Designing an antibody Fv against a Shewanella STAS/SEC14 protein

The target is a STAS/SEC14 domain-containing protein from Shewanella.

Target sequence: MIRLKPGFDHDTIALEASGMIEADDYSRVLIPALEQALKDHASVRIWYEIADGCRGVSLLSLWQDVLLGLFHLDDFRRIAILTNRPAFRRMGELIGLFMPCPVCVFSLDEVQIAKIWLCQSR

Starting Fv, numbered sequentially along each chain: VH: QVQLQQSGPRLVRPSQTLSLTCAISGDSVTSSRRAWSWIRQSPSRGLEWLGRTLYHSEWLNEYAVSVKSRITVNPDTSRNQFTLQLNSVTPEDTALYYCARESRLGEVPVFDYWGQGTLVTVSS VL: QSALTQPASVSGSPGQSITISCTGTSSDFGDFNDVTWYQQHPDKAPKVLLYYVSKRASGVSSRFSGSKSGNTASLTISGLQAEDQADYHCSSVRSKARVVFGGGTKLTVL

Co-folded model of the target and the binder:
């Protein structure tokens, strides 16, 4: 399941991923939110919070098949990935090497640090 | 035992820059999951958080909206301290200034150690 | 801009219970689950009492308790004692992890 999180600026799309994740979760939740935000902003910030028990579609598959298939690299300004799982951390770090925007991976107990990082102007 | 020791002038003229220093003992300005903040207190506005600096792979800052255009908070790792710089002060900036450590920064900011306070008067 | 709203003063007699309220406004980027309470005696820096609405800081008496309902958090002091006479401040976290404080409440023990 994927749900939009409240409490972020207008240029930020914040997601919480929990339980079993299916490809339809991204197309129903993430893609419409991104399309709407990009009407009002040149680029967007991403907050992707992955719960410990989360299973299903891999972070790398999401990036390759959904985000890069439908959007441009410069549609993204900063990407914060929050997870305690080493596999998701490694995938996020790989995406970071690929992206022109900053990408950073945080532990789930680093929420306030991640919020400060995500909102940096550069 | 963590201690925060403040220093700096107590009288500043309008339009000048207010500068205060907070020296840290018993902890490091680069400690993980810590941030280092400035907070001021006045009878008319109570406690007012001004801004912070913290180290997480790089130096990060955040400032209160009300002072964002005039404030800088800088670390000094060689002296284990951090500074407040508030530009273009007015009498409205007269207050008791505290430095404080933010702990539990992964969940909620909690100011668990405070400096002794510095009463700064902005007057011509 | 918006401060959290606290009563300017409250009073009680020794042995009584008192409650101090802290009310926030709806904010696009604020959540009242991140409520912290501080006690401040005259000429001293604030000291943390409760965080995360109701969790007591180390060494804080169980006479201090916290709760939240809707947009209002409450600090309750039971068995009021003379040394409880102080200023009490609430704080919350807004967007970009910015901290906001309430206006403060002066507690007088009669």
């Amino acid at each position: 399941m994927i749900r939009l999180k409240p409490g972020f600026d207008h240029d930020t799309i914040a997601l919480e991923a929990s339980g079993m994740i299916e490809a339809d979760d991204y197309s129903r939740v993430l893609i419409p939110a991104l399309e709407q935000a990009l009407k009002d902003h040149a680029s967007v910030r991403i907050w992707y919070e992955i719960a410990d028990g989360c299973r299903g579609v891999s972070l790398l598959s999401l990036w390759q098949d959904v985000l890069l298939g439908l959007f441009h690299l410069d549609d993204f300004r900063r990407i914060a990935i929050l997870t305690n799982r080493p596999a998701f951390r490694r995938m996020g770090e790989l995406i970071g090497l690929f992206m022109p925007c900053p990408v950073c991976v945080f532990s789930l107990d680093e929420v306030q640090i991640a919020k400060i990082w995500l909102c940096q102007s550069r | 035992q963590v201690q925060l020791q403040q220093s700096g002038p107590r009288l500043v003229r309008p339009s000048q820059t207010l500068s205060l220093t907070c020296a840290i003992s018993g902890d490091s300005v680069t400690s993980s999951r810590r941030a280092w903040s400035w907070i001021r207190q006045s009878p008319s506005r109570g406690l007012e958080w001004l801004g912070r600096t913290l180290y997480h792979s790089e130096w990060l800052n955040e400032y209160a909206v009300s002072v964002k255009s005039r404030i800088t908070v800088n670390p000094d790792t060689s002296r284990n301290q951090f500074t407040l710089q508030l530009n273009s002060v007015t009498p409205e900036d007269t207050a008791l200034y505290y430095c404080a450590r933010e702990s539990r920064l992964g969940e909620v900011p909690v100011f668990d150690y405070w400096g002794q306070g510095t009463l700064v008067t902005v007057s011509s | 801009q918006s401060a959290l709203t606290q009563p300017a003063s409250v009073s009680g007699s020794p042995g009584q219970s008192i409650t101090i309220s802290c009310t926030g406004t709806s904010s696009d980027f604020g959540d009242f689950n991140d409520v912290t309470w501080y006690q401040q005696h005259p000429d001293k820096a604030p000291k943390v009492l409760l965080y995360y609405v109701s969790k007591r800081a180390s060494g804080v008496s169980s006479r201090f308790s916290g709760s939240k309902s809707g947009n209002t958090a409450s600090l309750t002091i039971s068995g009021l004692q003379a040394e409880d006479q102080a200023d009490y401040h609430c704080s919350s976290v807004r967007s970009k992890a910015r901290v906001v404080f309430g206006g403060g409440t002066k507690l007088t023990v009669l």

Every structure and binding outcome here is computed, and none is measured.

1. For binding to the target, is the heavy L54I design an upgrade or a downgrade? A large predicted downgrade. In CDR-H2, heavy L54 rests against I113 and I116 on a target helix. With isoleucine, the antibody cannot be placed reliably on the target. The two side chains are equal in size, so branching closer to the backbone may spoil the fit. Leucine stays.

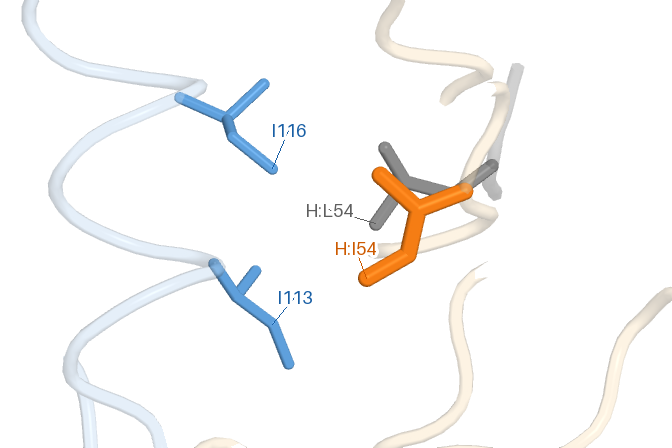
Heavy L54I is shown with target I113 and I116, with the old side chain in gray, the new one in orange and target residues in blue. Only one of the repeated predictions is pictured each time, with dashes for its possible hydrogen bonds; only those that persist from model to model count as bonds in the text.

2. What happens to binding when the antibody carries heavy R33T? It is predicted to deteriorate sharply. Heavy R33, in CDR-H1, forms salt bridges with target D109 and E110, lies against E110 and hydrogen-bonds to the backbone of D109. The threonine design yields no trustworthy arrangement of the complex. A short, neutral side chain presumably cannot replace a long, positive one at this acidic loop, and arginine is kept.

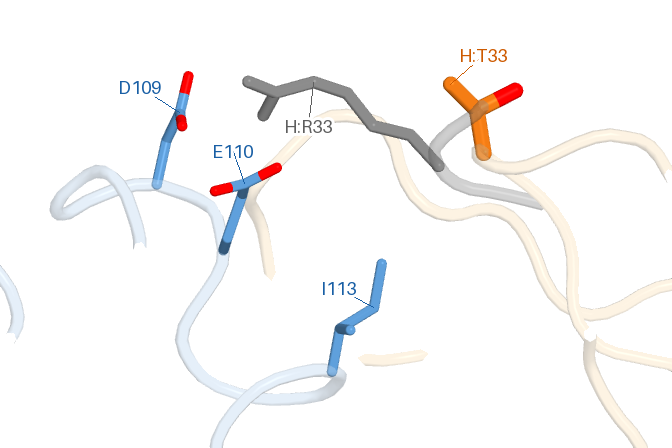
Heavy R33T is shown with target D109, E110 and I113.

3. Is the light D28P+R94D design expected to keep, gain or lose binding? Likely to gain it. Light D28, in CDR-L1, only grazes target G7, and the proline makes no lasting contact. In CDR-L3, light R94 has no regular target partner, while the aspartate brushes target K115. Elsewhere, light A97 settles against target K115, heavy L105 trades its packing against target Q112 for a hydrogen bond between their backbones, and heavy R33 stops leaning on target E110. A negative charge may suit the neighborhood of K115 better than a positive one, but neither mutation is tested alone. Both carry forward in the best design so far.

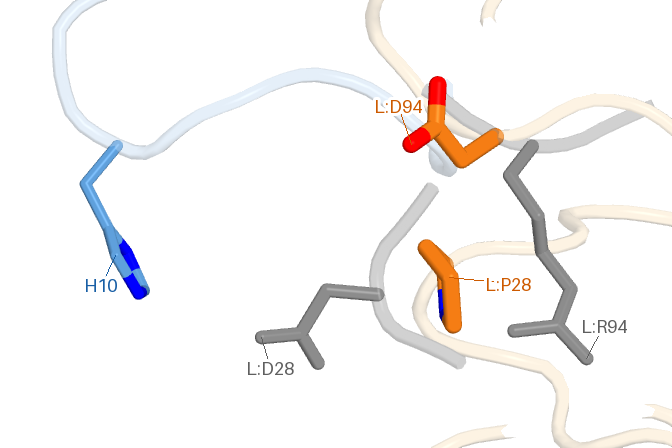
Light D28P+R94D is shown with target H10.

4. Where does heavy L105H land relative to the best design so far? Below it in predicted binding. Heavy L105, in CDR-H3, has that backbone bond to target Q112 and also lies against target I113. Histidine holds neither contact, perhaps because a polar ring is a poor partner for isoleucine. The mutation is dropped.

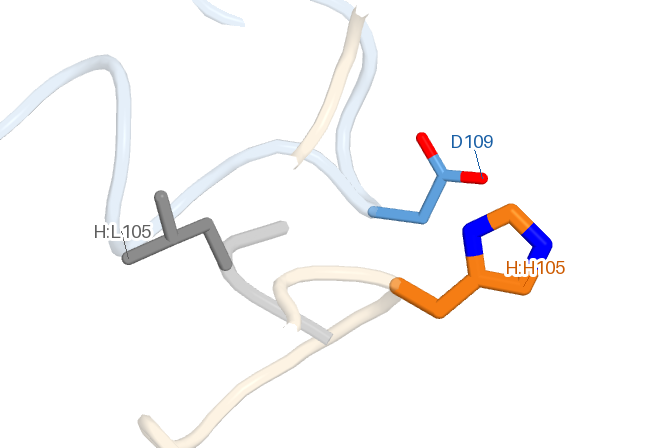
Heavy L105H is shown with target D109, with the old binder laid onto the new pose.

5. Does binding survive heavy L105Y intact? No, it is predicted to weaken greatly. Tyrosine also loses the leucine's hold on target Q112 and I113, and the hydrogen bond to the backbone of target D109 passes from heavy R33 to heavy R104. Together with histidine, this suggests that rigid rings bearing polar groups fit here less well than leucine, which stays.

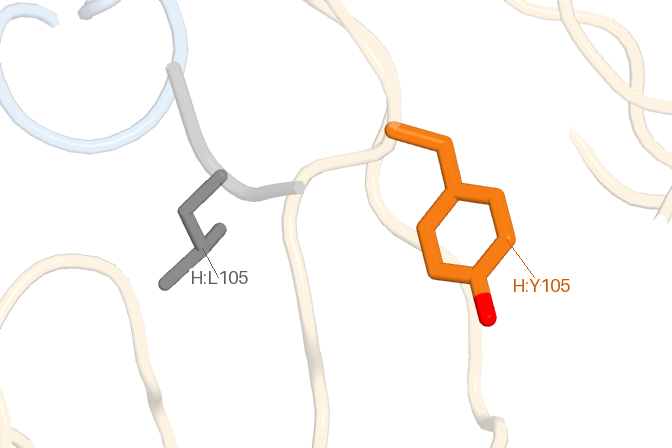
Heavy L105Y is shown with the old binder laid onto the new pose and no target residue near enough to draw.

6. What is your best estimate: does light V93N strengthen, weaken or preserve binding? It preserves it, by this prediction. Light V93, in CDR-L3, only skims target Q112, whereas asparagine hydrogen-bonds to it. The new bond may merely repay the cost of taking the amides out of water. Valine is retained.

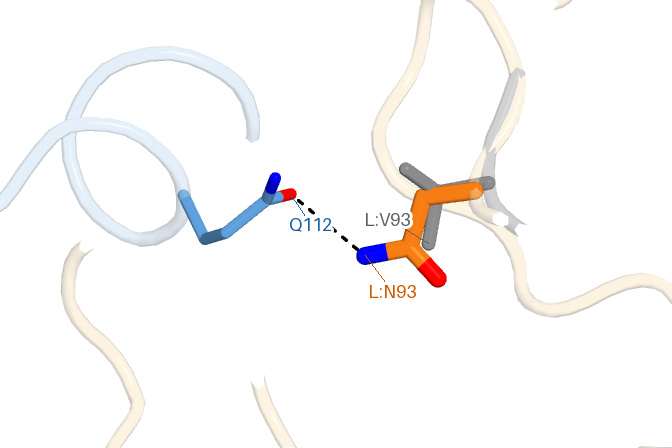
Light V93N is shown with target Q112.

7. Is heavy P109S an upgrade or a downgrade for binding? Neither; the prediction is a sideways move. Heavy P109, in CDR-H3, sits against target Q112, and serine makes no persistent contact. The proline's contact therefore seems to contribute little, though with nothing gained, the mutation is left behind.

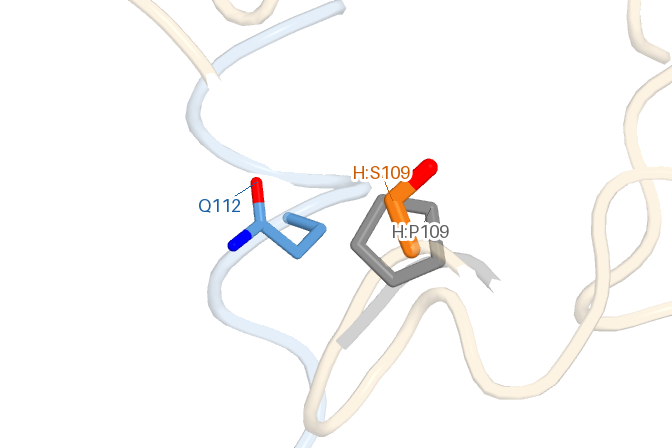
Heavy P109S is shown with target Q112.

8. What becomes of binding with light R98E? It is predicted to deteriorate severely. Light R98, in CDR-L3, has no stable contact with the target, yet the glutamate design cannot be positioned with any certainty. The contacts do not explain this. Reversing the charge might disturb the loop's shape, and arginine remains.

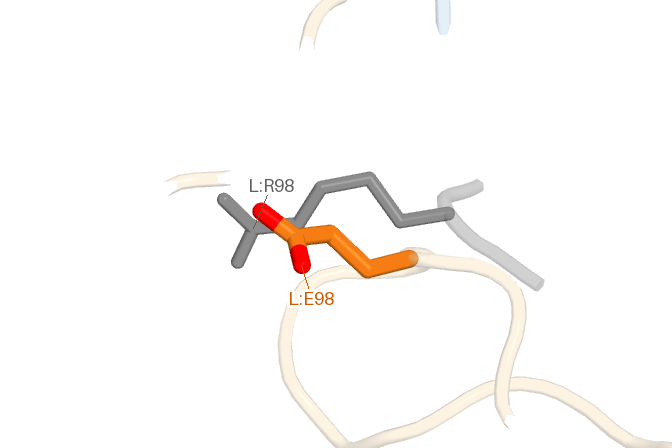
Light R98E is shown with no target residue close enough to draw.

9. Should we expect light K96S+A97Y to keep, gain or lose binding? It is expected to lose binding. In CDR-L3, light K96 forms a salt bridge with target D9 and touches target C119. Serine keeps the latter contact but offers D9 only a hydrogen bond. Light A97 nestles against target K115 and I116, while tyrosine keeps I116, leaves K115, and both presses on and hydrogen-bonds to target Q112. Meanwhile, heavy L105 and P109 lose their contacts with Q112. Crowding by tyrosine, the missing salt bridge or both could be responsible. Neither mutation is kept.

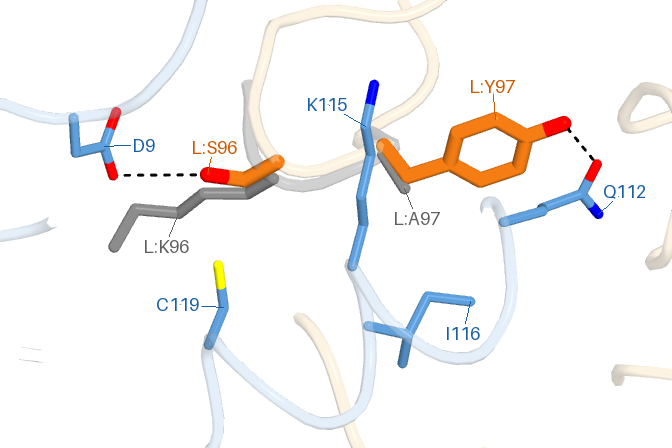
Light K96S+A97Y is shown with target D9, Q112, K115, I116 and C119.

10. Where does heavy R104L stand against the best design so far? Above it in predicted binding. Heavy R104, in CDR-H3, has no lasting target contact, but leucine meets target I113. Heavy L105 gives up I113 and its backbone bond to target Q112. Heavy R33 leans on target E110 again while losing its bond to the backbone of target D109. Covering a hydrophobic part of the helix from position 104 plausibly outweighs these losses. The mutation carries forward.

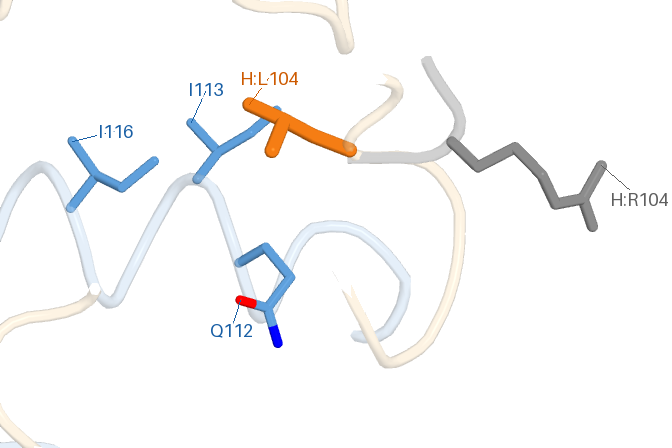
Heavy R104L is shown with target Q112, I113 and I116.

11. Does binding come through heavy P109F intact? Yes, and it is predicted to improve. Where proline touches only target Q112, phenylalanine lies against both Q112 and I113, and its backbone hydrogen-bonds to Q112. Heavy E107 loses its own backbone bond to that residue. Heavy L54 gains contact with target I113, heavy L104 reaches target E110, and heavy E58 gains a hydrogen bond to target W117. Since serine makes little difference in the earlier design, the benefit probably comes from the large hydrophobic ring more than from removing proline. This becomes the best design so far.

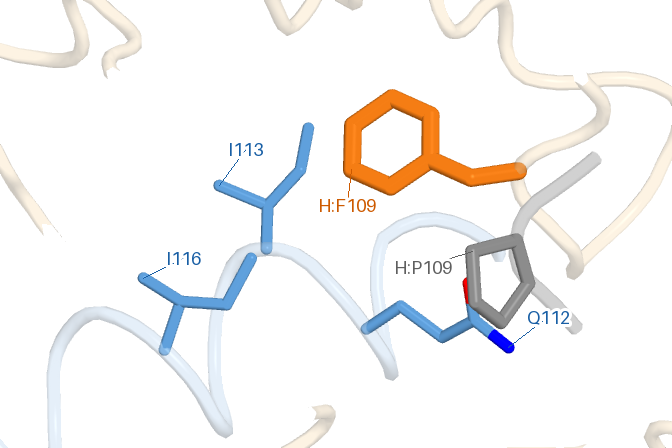
Heavy P109F is shown with target Q112, I113 and I116.

12. Would you estimate that heavy H56F + light K96S strengthens, weakens or preserves binding? It preserves it, as computed. In CDR-H2, heavy H56 rests against target F106 and I113, and phenylalanine extends that contact to target C104. Light S96 stays against target C119 but loses the lysine's salt bridge and packing with target D9, while light A97 picks up target Q112. A hydrophobic gain may offset an electrostatic loss, or both may be minor. The pair is not adopted.

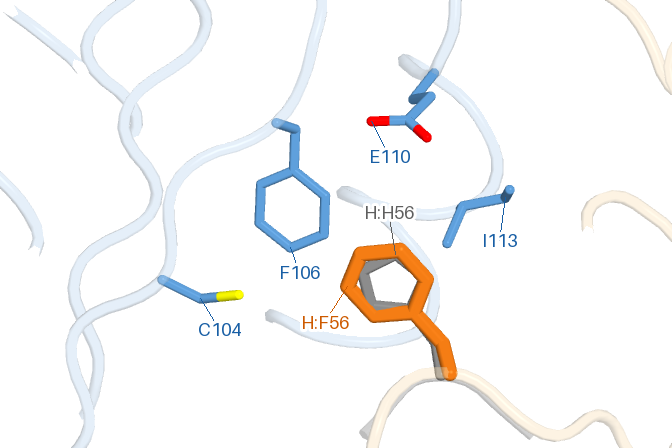
Heavy H56F is shown with target C104, F106, E110 and I113.

13. For binding, is light V93S an upgrade or a downgrade? Neither, according to the prediction. Light V93 now sits against target Q112, and serine replaces that contact with a hydrogen bond. Heavy F109 loses its backbone bond to Q112, and light S95 and K96 no longer press against target F8 and D9, respectively. As with asparagine, a polar partner for Q112 seems to bring no net benefit here, and valine stays.

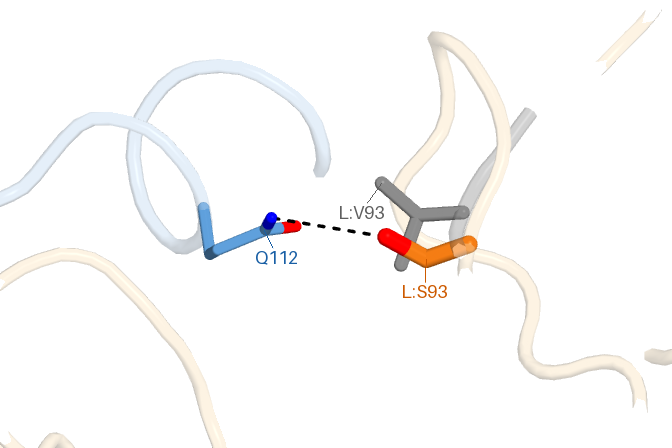
Light V93S is shown with target Q112.

14. What happens to binding when the antibody carries heavy N61S? It is predicted to stay level. Heavy N61, in CDR-H2, hydrogen-bonds to target Q120 through its backbone, and serine does the same. That bond needs no particular side chain, which probably explains the tolerance. Asparagine is kept.

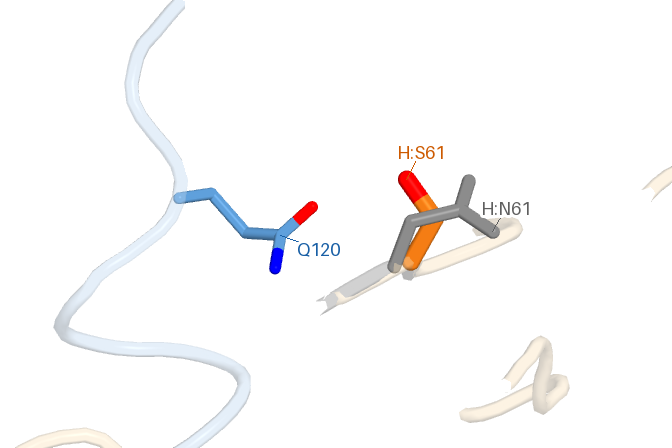
Heavy N61S is shown with target Q120.

15. Is the heavy L60W design expected to keep, gain or lose binding? Likely to lose a great deal. Heavy L60, in CDR-H2, lies against target I116, W117 and Q120, and tryptophan touches the same residues. Its neighbors, however, let go: heavy L54 loses target I113, heavy H56 loses target F106, and heavy E58 loses its hydrogen bond to target W117. Light D31 gains salt bridges with target R3 and K5 and a contact with target P6. The bulky ring may tilt the antibody away from its CDR-H2 contacts. Leucine stays.

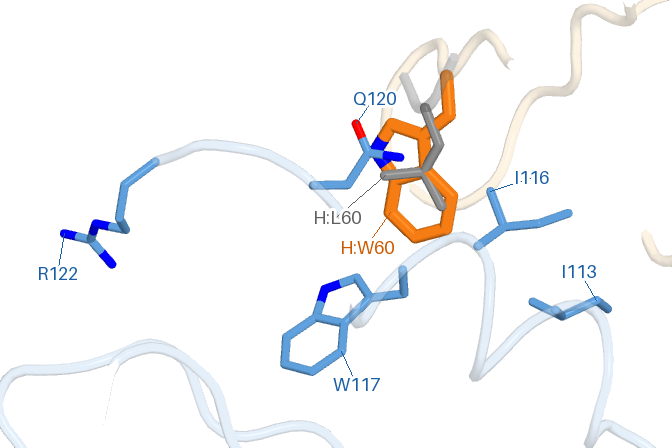
Heavy L60W is shown with target I113, I116, W117, Q120 and R122.

The best design overall combines light D28P+R94D with heavy R104L+P109F. Its predicted binding is far better than that of the starting Fv, and its interface is modelled with moderate confidence.

Final Fv: VH: QVQLQQSGPRLVRPSQTLSLTCAISGDSVTSSRRAWSWIRQSPSRGLEWLGRTLYHSEWLNEYAVSVKSRITVNPDTSRNQFTLQLNSVTPEDTALYYCARESLLGEVFVFDYWGQGTLVTVSS VL: QSALTQPASVSGSPGQSITISCTGTSSPFGDFNDVTWYQQHPDKAPKVLLYYVSKRASGVSSRFSGSKSGNTASLTISGLQAEDQADYHCSSVDSKARVVFGGGTKLTVL

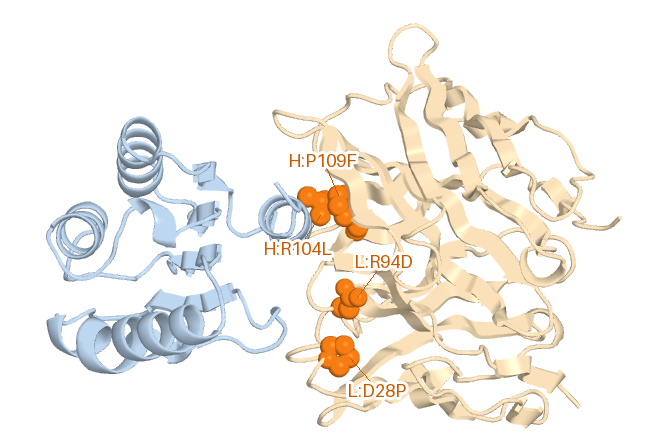
The whole final complex is shown with the target in pale blue, the binder in pale orange and the side chains that differ from the start as orange spheres.

What, then, does this target want from a binder? The predictions favor well-fitted hydrophobic side chains along the target helix bearing Q112, I113, I116 and W117: leucines at heavy 54, 60 and 104, and phenylalanine at heavy 109. Beside that patch, they favor arginine at heavy 33 for the acidic target residues D109 and E110. On the light chain, they favor P28 and D94 as a pair, and keeping R98. Light K96 reaches target D9 and the small light A97 fits against the helix, though their separate contributions are unresolved.

The predictions tolerate serine at heavy 61 and give no reward for a hydrogen bond from light 93. They argue against isoleucine at heavy 54, threonine at heavy 33, tryptophan at heavy 60, polar rings at heavy 105, glutamate at light 98 and the light K96S+A97Y pair. Even on the hydrophobic patch, the shape of a side chain appears to matter as much as its chemistry.